Student: The target is a diguanylate cyclase from Gammaproteobacteria, and the binder is a 68-residue minibinder.
Target sequence: MTQMDSLTGIAIADRCKFDEVLPLEWQRAKRCGRPVSLVLVAIDSFKSFNVEYGSAAANECLRRVAQKLYTVGKRAGDLVARFGETEFALILPEINQMGAIILAESIRAAIAHLDIPHAHSTVAPHVTVSLGVATRVSEMDLSPEELLQLAEHALSQAKREGRDRVALADHLGQAAA
Starting binder sequence: MDKKKEEEFIKKLERYLESNDREILRELMEILREKGYDIEMSDEEYRPFFRRLLIAFKELEKKKKKKR

Predicted structure:
């Protein structure tokens, strides 16, 4: 892993490493007939957090979230990456849909439990995350890029439905997006 | 988690939410811990957590039925 001395100070992967690893794990999953899951995580209302508390507090919040994700993604083969400025991603080899849901809800609960104050959040008095989950199952003929798009769409759905929640990819609705 | 164990977990989760039985809660938490999920929660957070899981599992089952 390339040394990741980001704003978080946690040795998680960057977006470049995520883009490199996803197709490799996808191909391995397809070849072995095993699932692979993708979980995208976005910190809710982070723009208003940054405005209210300033960049030092915002960076510390990012560090605490990254640290929690790093400890949750500690299984061999898991990848935890900073996916965007306020977004993270987990690649979970050999994890099916149900396992990914459990992990995603565990992450949501763990971040809420950090109890980082967020006076301007519309959903809670503390920092929350929204999560999108997509899983490659053997019956689907999807590219790694399409799997990522499904996870991104699910994340967007979690935000639209009220944030502070996990949403699951809807493969039947993928073409409409 | 294989399909049979998944069904058993969901049924146990349903029983916990209906009964608030702490023995069932302990069994649920043991299953999660054995799968490597490191979850930190206060006593009042367990029911909301498992309720959210059940909702998500029911949504997953609905999507699987639509695929068939």
């Amino acid at each position: 892993m390339t040394q990741m001395d980001s704003l978080t100070g946690i040795a998680i992967a960057d977006r470049c490493k995520f883009d490199e690893v996803l197709p490799l794990e996808w191909q391995r999953a397809k070849r072995c007939g095993r699932p692979v899951s993708l979980v995208l995580v976005a910190i809710d209302s982070f723009k208003s957090f940054n405005v209210e508390y300033g960049s030092a507090a915002a960076n510390e919040c990012l560090r605490r979230v990254a640290q929690k994700l790093y400890t949750v993604g500690k299984r061999a083969g898991d990848l935890v990456a900073r996916f965007g400025e306020t977004e993270f991603a987990l690649i979970l080899p050999e994890i099916n849909q149900m396992g990914a849901i459990i992990l995603a809800e565990s992450i949501r609960a763990a971040i809420a439990h950090l109890d980082i104050p967020h006076a301007h959040s519309t959903v809670a008095p503390h920092v929350t995350v929204s999560l999108g989950v997509a899983t490659r199952v053997s019956e689907m003929d999807l590219s790694p890029e399409e799997l990522l798009q499904l996870a991104e769409h699910a994340l967007s759905q979690a935000k639209r439905e009220g944030r502070d929640r996990v949403a699951l990819a809807d493969h039947l609705g993928q073409a409409a997006a | 988690m294989d399909k049979k164990k998944e069904e058993e977990f969901i049924k146990k989760l349903e029983r916990y939410l209906e009964s608030n039985d702490r023995e069932i809660l302990r069994e649920l938490m043991e299953i999660l811990r054995e799968k490597g999920y490191d979850i930190e929660m206060s006593d009042e957070e367990y029911r909301p957590f498992f309720r959210r899981l059940l909702i998500a599992f029911k949504e997953l089952e609905k999507k699987k039925k639509k695929k068939r």
Every structure here, and every verdict on binding, is computed from a modelled interface rather than measured.

Student: The opening variant carries two substitutions in the binder's third helix, E45L and F49H. E45 hydrogen-bonds to the target's H113, and F49 rests against the target's E105, S106 and A109. Should the pair go into the affinity-maturation round?

Tutor: No; it is predicted to undermine binding badly, so the starting design stays the running best. L45 only grazes H113 and can't replace the hydrogen bond. H49 gains one to E105 but no longer reaches S106 or A109. A likely reason is that leucine has no polar group to offer H113, though the two effects can't be separated here.

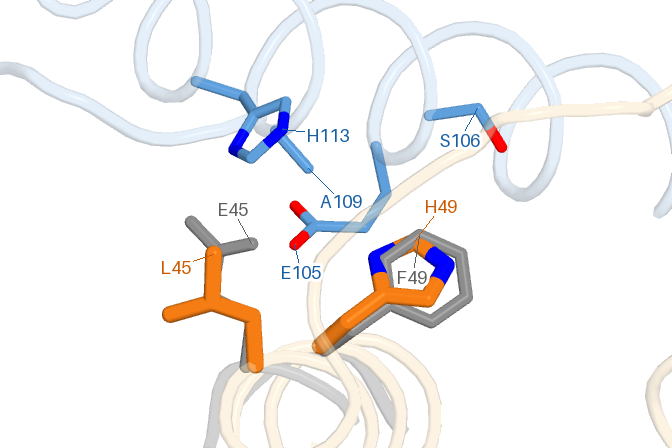
Close-up of binder substitutions F49H and E45L near target residues E105, S106, A109 and H113, with the old side chains gray, the new ones orange and the target blue. Dashes in these pictures mark polar contacts in a single prediction; the text follows the consensus of the predictions, so the two can differ.

Student: Next come D38N in the loop before helix 3, and A56K and K67R within that helix. D38 has no lasting contact, A56 lightly brushes the target's I101 and L168, and K67 lightly touches E139 and L172. Is it correct to say that this variant outperforms the running best in binding the target?

Tutor: Correct; it is predicted to outperform it, and it becomes the running best with all three substitutions. K56 now lies against I101, V166 and L168, and its side chain hydrogen-bonds to the backbone of V166. R67 settles on L172, while N38 just grazes V72. Lysine's length and charge probably let position 56 do more than a small alanine could, but the gain belongs to the set.

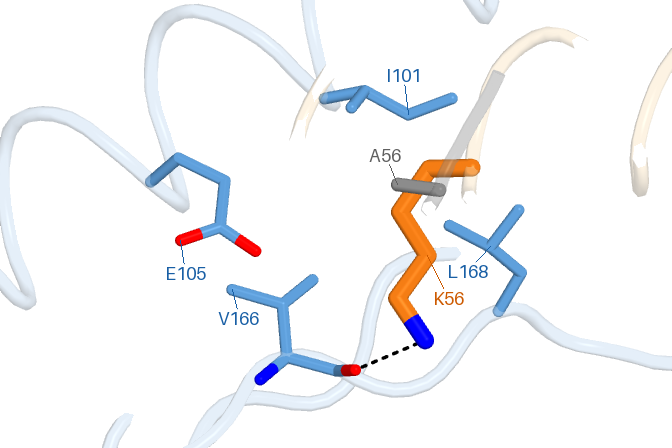
Close-up of binder substitution A56K near target residues I101, E105, V166 and L168.

Student: On that background, take I39L in the loop and K66F near the end of helix 3. I39 makes slight contact with the target's S106, and K66 leans on L172. Say whether the pair raises binding.

Tutor: It does, by prediction, and both substitutions are carried forward in a new running best. The contacts don't really explain it. L39 touches S106 as lightly as before, and F66 loses its hold on L172. Nearby, the binder's Y37 now packs against G99 and its E40 against V72, which may help.

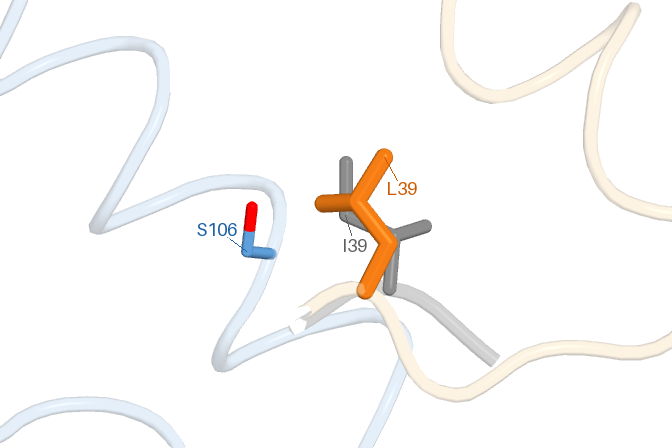
Close-up of binder substitution I39L near target residue S106.

Student: Now M41L, F49H and K63M. M41, in the loop, skims the target's A109 and H113. F49 sits against E105 and S106, and K63, late in helix 3, has no steady contact. Should this variant go into the affinity-maturation round?

Tutor: No; it is predicted to weaken binding, and the running best stands. M63 does find L168 and D170, but H49 keeps only E105, and L41 only brushes A109. Y37 also loses its hydrogen bond to the backbone of G99. Histidine is smaller and more polar than phenylalanine, so it may fill the space at 49 less well, though three substitutions share the result.

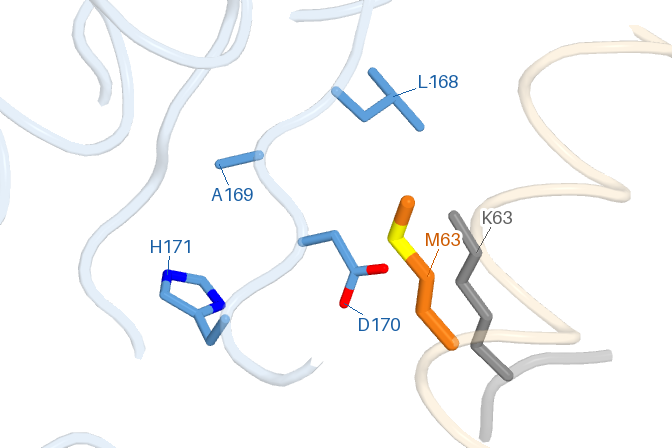
Close-up of binder substitution K63M near target residues L168, A169, D170 and H171.

Student: What about Y37V, E59Q and K64E? The side chain of Y37 hydrogen-bonds to the backbone of the target's G99 and packs on G99, I102 and L103. E59, in helix 3, barely meets L168, and K64 meets nothing. Is it correct to say that this variant outperforms the running best?

Tutor: Incorrect; it is predicted to underperform, so nothing is carried forward. V37 gives up the hydrogen bond and only skims I102, L103 and S106. Q59 and E64 have no steady contact. Valine lacks tyrosine's hydroxyl and its ring, which may cost something here, but the other two substitutions could matter as well.

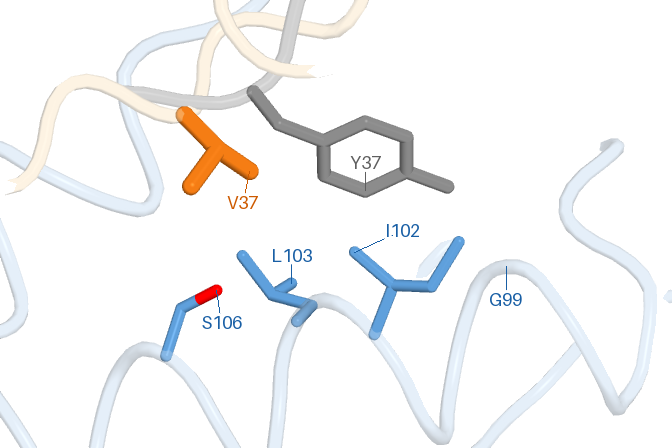
Close-up of binder substitution Y37V near target residues G99, I102, L103 and S106.

Student: Then E6A in helix 1, with K63M again. E6 hydrogen-bonds to the target's N96 and packs on M98, while K63 still has no steady partner. Say whether this raises binding.

Tutor: It doesn't; predicted binding is flat, and the running best is kept. A6 stays against M98 but loses the bond to N96, and M63 rests on D170. Perhaps the E6 hydrogen bond contributes little, or perhaps M63 offsets its loss; the pair can't tell us which.

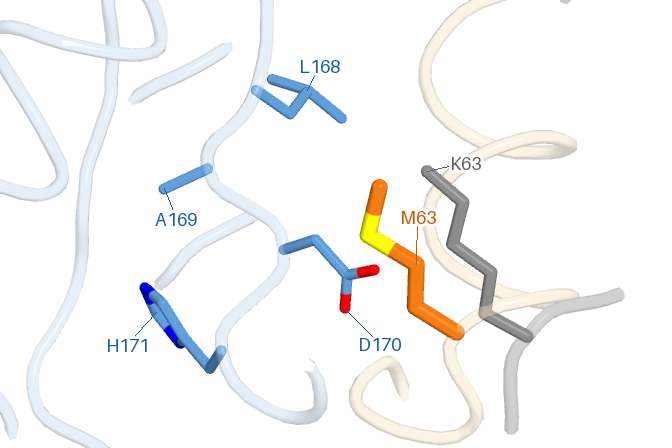
Close-up of binder substitution K63M near target residues L168, A169, D170 and H171.

Student: Consider M41S, L53M and K63N. M41 lightly touches A109 and H113. L53, in the middle of helix 3, packs on the target's I101, I102 and E105. K63 is unengaged. Should this variant go into the affinity-maturation round?

Tutor: No; it is predicted to undermine binding severely, and the running best remains. S41 loses its contacts altogether, M53 keeps I102 and E105 but not I101, and N63 picks up D170. A small polar serine probably suits the greasy side of A109 poorly, though the change at 53 may be just as much to blame.

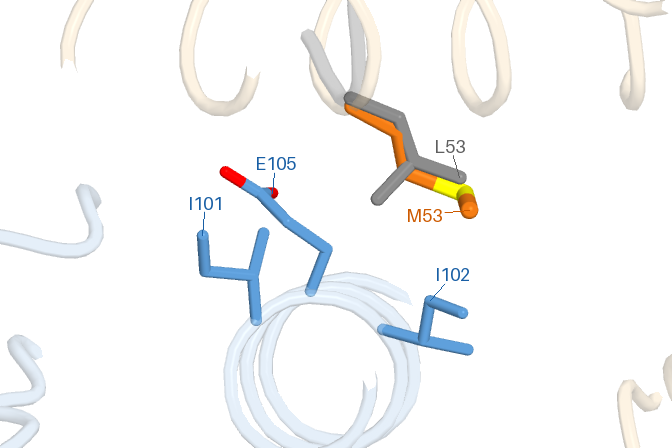
Close-up of binder substitution L53M near target residues I101, I102 and E105.

Student: Now two loop neighbours, E40D and M41L. E40 forms a salt bridge with the target's K68 and packs on K68 and V72, and M41 skims A109 and H113. Is it correct to say that this variant outperforms the running best?

Tutor: Incorrect; it is predicted to underperform, and neither substitution is kept. L41 now packs properly on A109 and H113, and L39 gains S106. D40, however, loses K68 and V72, and only its backbone bonds to H113. Aspartate keeps the charge but is shorter, so the lost salt bridge is a plausible, unproven cost.

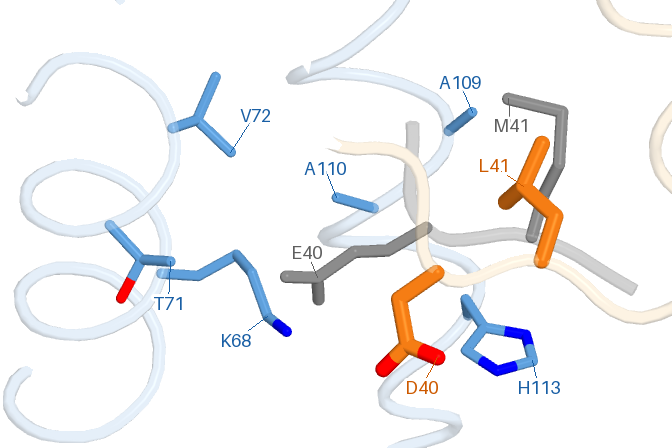
Close-up of binder substitutions E40D and M41L near target residues K68, T71, V72, A109, A110 and H113.

Student: Next are N38S, L53V and R67I. N38 brushes the target's T71 and V72, L53 covers I101, I102 and E105, and R67 lightly touches L172. Say whether this raises binding.

Tutor: It doesn't; it is predicted to lower it, so the running best is unchanged. S38 touches nothing steadily, and V53 holds only E105. I67 does pack on L172, but that isn't enough to rescue the variant. Valine is shorter than leucine, which probably explains the lost isoleucine contacts, if not the whole result.

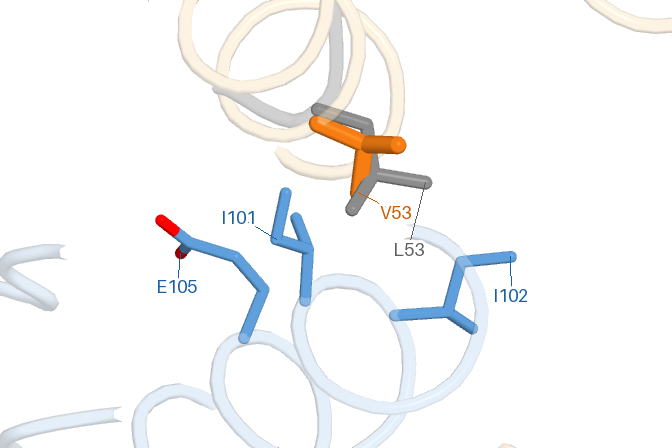
Close-up of binder substitution L53V near target residues I101, I102 and E105.

Student: Y37V returns, now with M41L and L60G. Y37 has its hydrogen bond to the G99 backbone and its packing on G99, I102 and L103. M41 skims A109 and H113, and L60, in helix 3, packs on the target's Q97. Should this variant go into the affinity-maturation round?

Tutor: Yes; it is predicted to boost binding, and all three substitutions enter a new running best. V37 and G60 make only light contacts, and E40 loses K68 and V72. In exchange, L41 packs on A109 and H113, and L39 on S106 and A110. Better greasy contact from the loop may be the reason. Y37V and M41L each sat in weaker variants before, so their value seems to depend on their company.

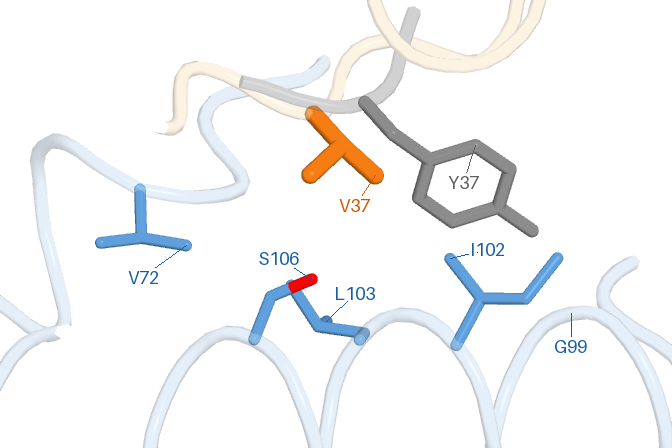
Close-up of binder substitution Y37V near target residues V72, G99, I102, L103 and S106.

Student: On this new background, try L32V in helix 2 and N38F in the loop. L32 packs on the target's I102. N38's side chain now hydrogen-bonds to the backbone of T71, and its backbone pairs with that of V72. Is it correct to say that this variant outperforms the running best?

Tutor: Incorrect; it is predicted to fall far short, and the running best holds. V32 only grazes I102 and S106, and F38 keeps neither hydrogen bond, just a faint touch on K68. Phenylalanine's side chain can't hydrogen-bond as asparagine's does, which is a likely part of the loss. A new backbone bond from M1 to N96 doesn't make up for it.

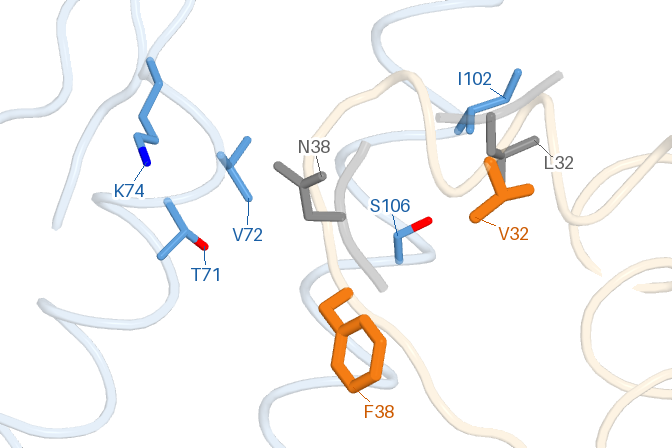
Close-up of binder substitutions N38F and L32V near target residues T71, V72, K74, I102 and S106.

Student: Now F57M and K63M, both in helix 3. F57 packs on the target's M98, I101 and I102. K63 is engaged in this background: its side chain hydrogen-bonds to the backbone of L168, and it packs on D170. Say whether the pair raises binding.

Tutor: It doesn't; binding is predicted to be flat, and the running best stays. M57 keeps M98 and I101 but gives up I102, while M63 swaps its hydrogen bond for packing on L168, A169 and D170. Methionine is also greasy, which may be why it stands in tolerably for phenylalanine.

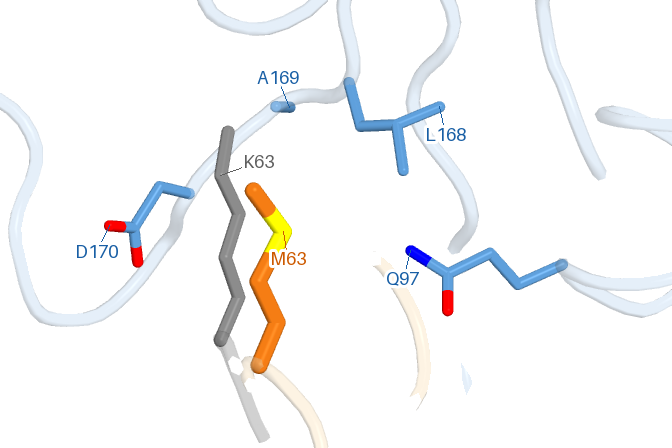
Close-up of binder substitution K63M near target residues Q97, L168, A169 and D170.

Student: What of L41N and L53I? L41 packs on A109 and H113, and L53 on I101, I102 and E105. Should this variant go into the affinity-maturation round?

Tutor: No; it is predicted to undermine binding heavily, and neither substitution is kept. N41 has no steady contact, and I53 loses I101. E40 regains its salt bridge with K68, yet the variant still falls. A polar asparagine probably fits poorly beside A109, with the change at 53 a possible second cost.

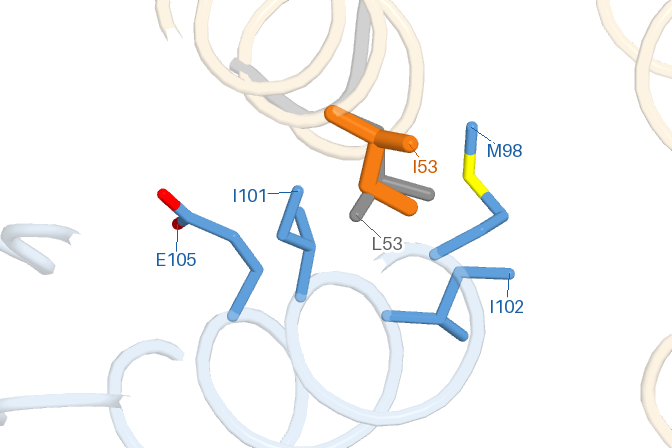
Close-up of binder substitution L53I near target residues M98, I101, I102 and E105.

Student: Then D2N, near the start of helix 1, with K63M. D2 touches nothing, and K63 has its hydrogen bond to the L168 backbone and its packing on D170. Is it correct to say that this variant outperforms the running best?

Tutor: Incorrect; performance is predicted to be on par, so the running best is retained. N2 is as idle as D2 was, and M63 packs on L168 and D170. Greasy contact with L168 may make up for the lost hydrogen bond.

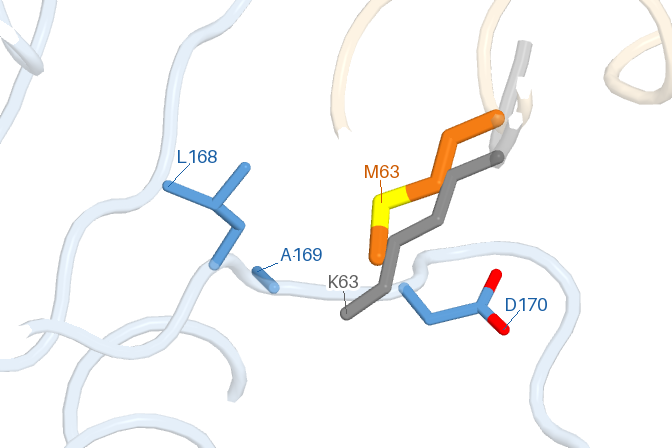
Close-up of binder substitution K63M near target residues L168, A169 and D170.

Student: Last, L32E, K56R and F57Q. L32 packs on I102, and F57 on M98, I101 and I102. K56 packs on I101 and V166 and hydrogen-bonds to the V166 backbone. Say whether this raises binding.

Tutor: It doesn't; it is predicted to lower it greatly. The model doesn't settle on a reliable placement for this variant, so its new contacts can't be read. A charged glutamate and a polar glutamine replacing two greasy side chains is the likely trouble, with K56R's share unknown.

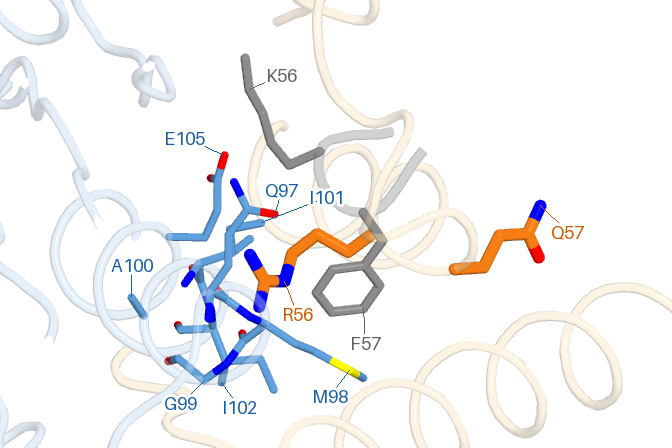
Close-up of binder substitutions K56R and F57Q, with the variant laid onto the earlier design's pose, near target residues Q97, M98, G99, A100, I101, I102 and E105.

Student: So which design finishes on top?

Tutor: The one that gained Y37V, M41L and L60G, on top of D38N, A56K, K67R, I39L and K66F. It is predicted to bind far better than the start, with a confidently modelled interface.
Final binder sequence: MDKKKEEEFIKKLERYLESNDREILRELMEILREKGVNLELSDEEYRPFFRRLLIKFKEGEKKKKFRR

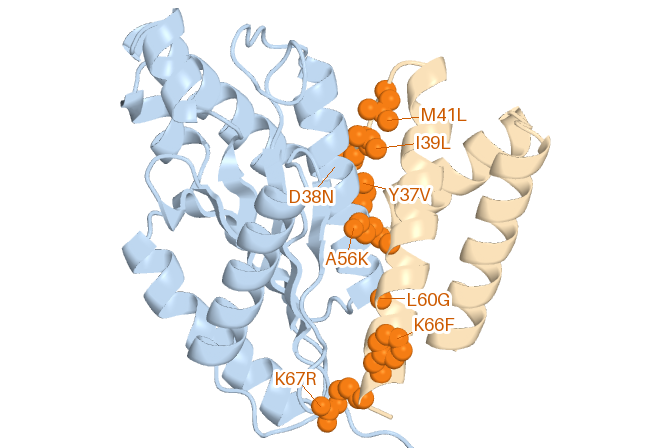
The whole final complex, with the target pale blue, the binder pale orange and the side chains that differ from the start shown as orange spheres.

Student: What does this target want from a binder?

Tutor: The predictions favor a greasy core against the target helix that carries M98, I101, I102, E105 and A109. F9 and I10 cover M98, L32 covers I102, and L53 and F57 span the isoleucines. Keep leucine at 53: methionine, valine and isoleucine all appear in weaker variants, though never alone. Position 57 seems to accept methionine, while glutamine is a risk. At 49, phenylalanine looks safer than histidine.

In the loop, 41 favors leucine in the final background, and serine and asparagine there both accompany large losses. Asparagine suits 38, where it can hydrogen-bond near T71 and V72; serine and phenylalanine coincide with losses.

Around the edge, polar groups fit: E45 facing H113, and K56 reaching the V166 backbone. Position 63 is forgiving, since lysine and methionine rank alike in most pairings, and the E6 bond to N96 may be dispensable. R52 sits close to the target's R108, a clash of like charges that no variant tests. Above all, avoid putting charged or polar side chains into the greasy core, and avoid trimming the ones that fill it.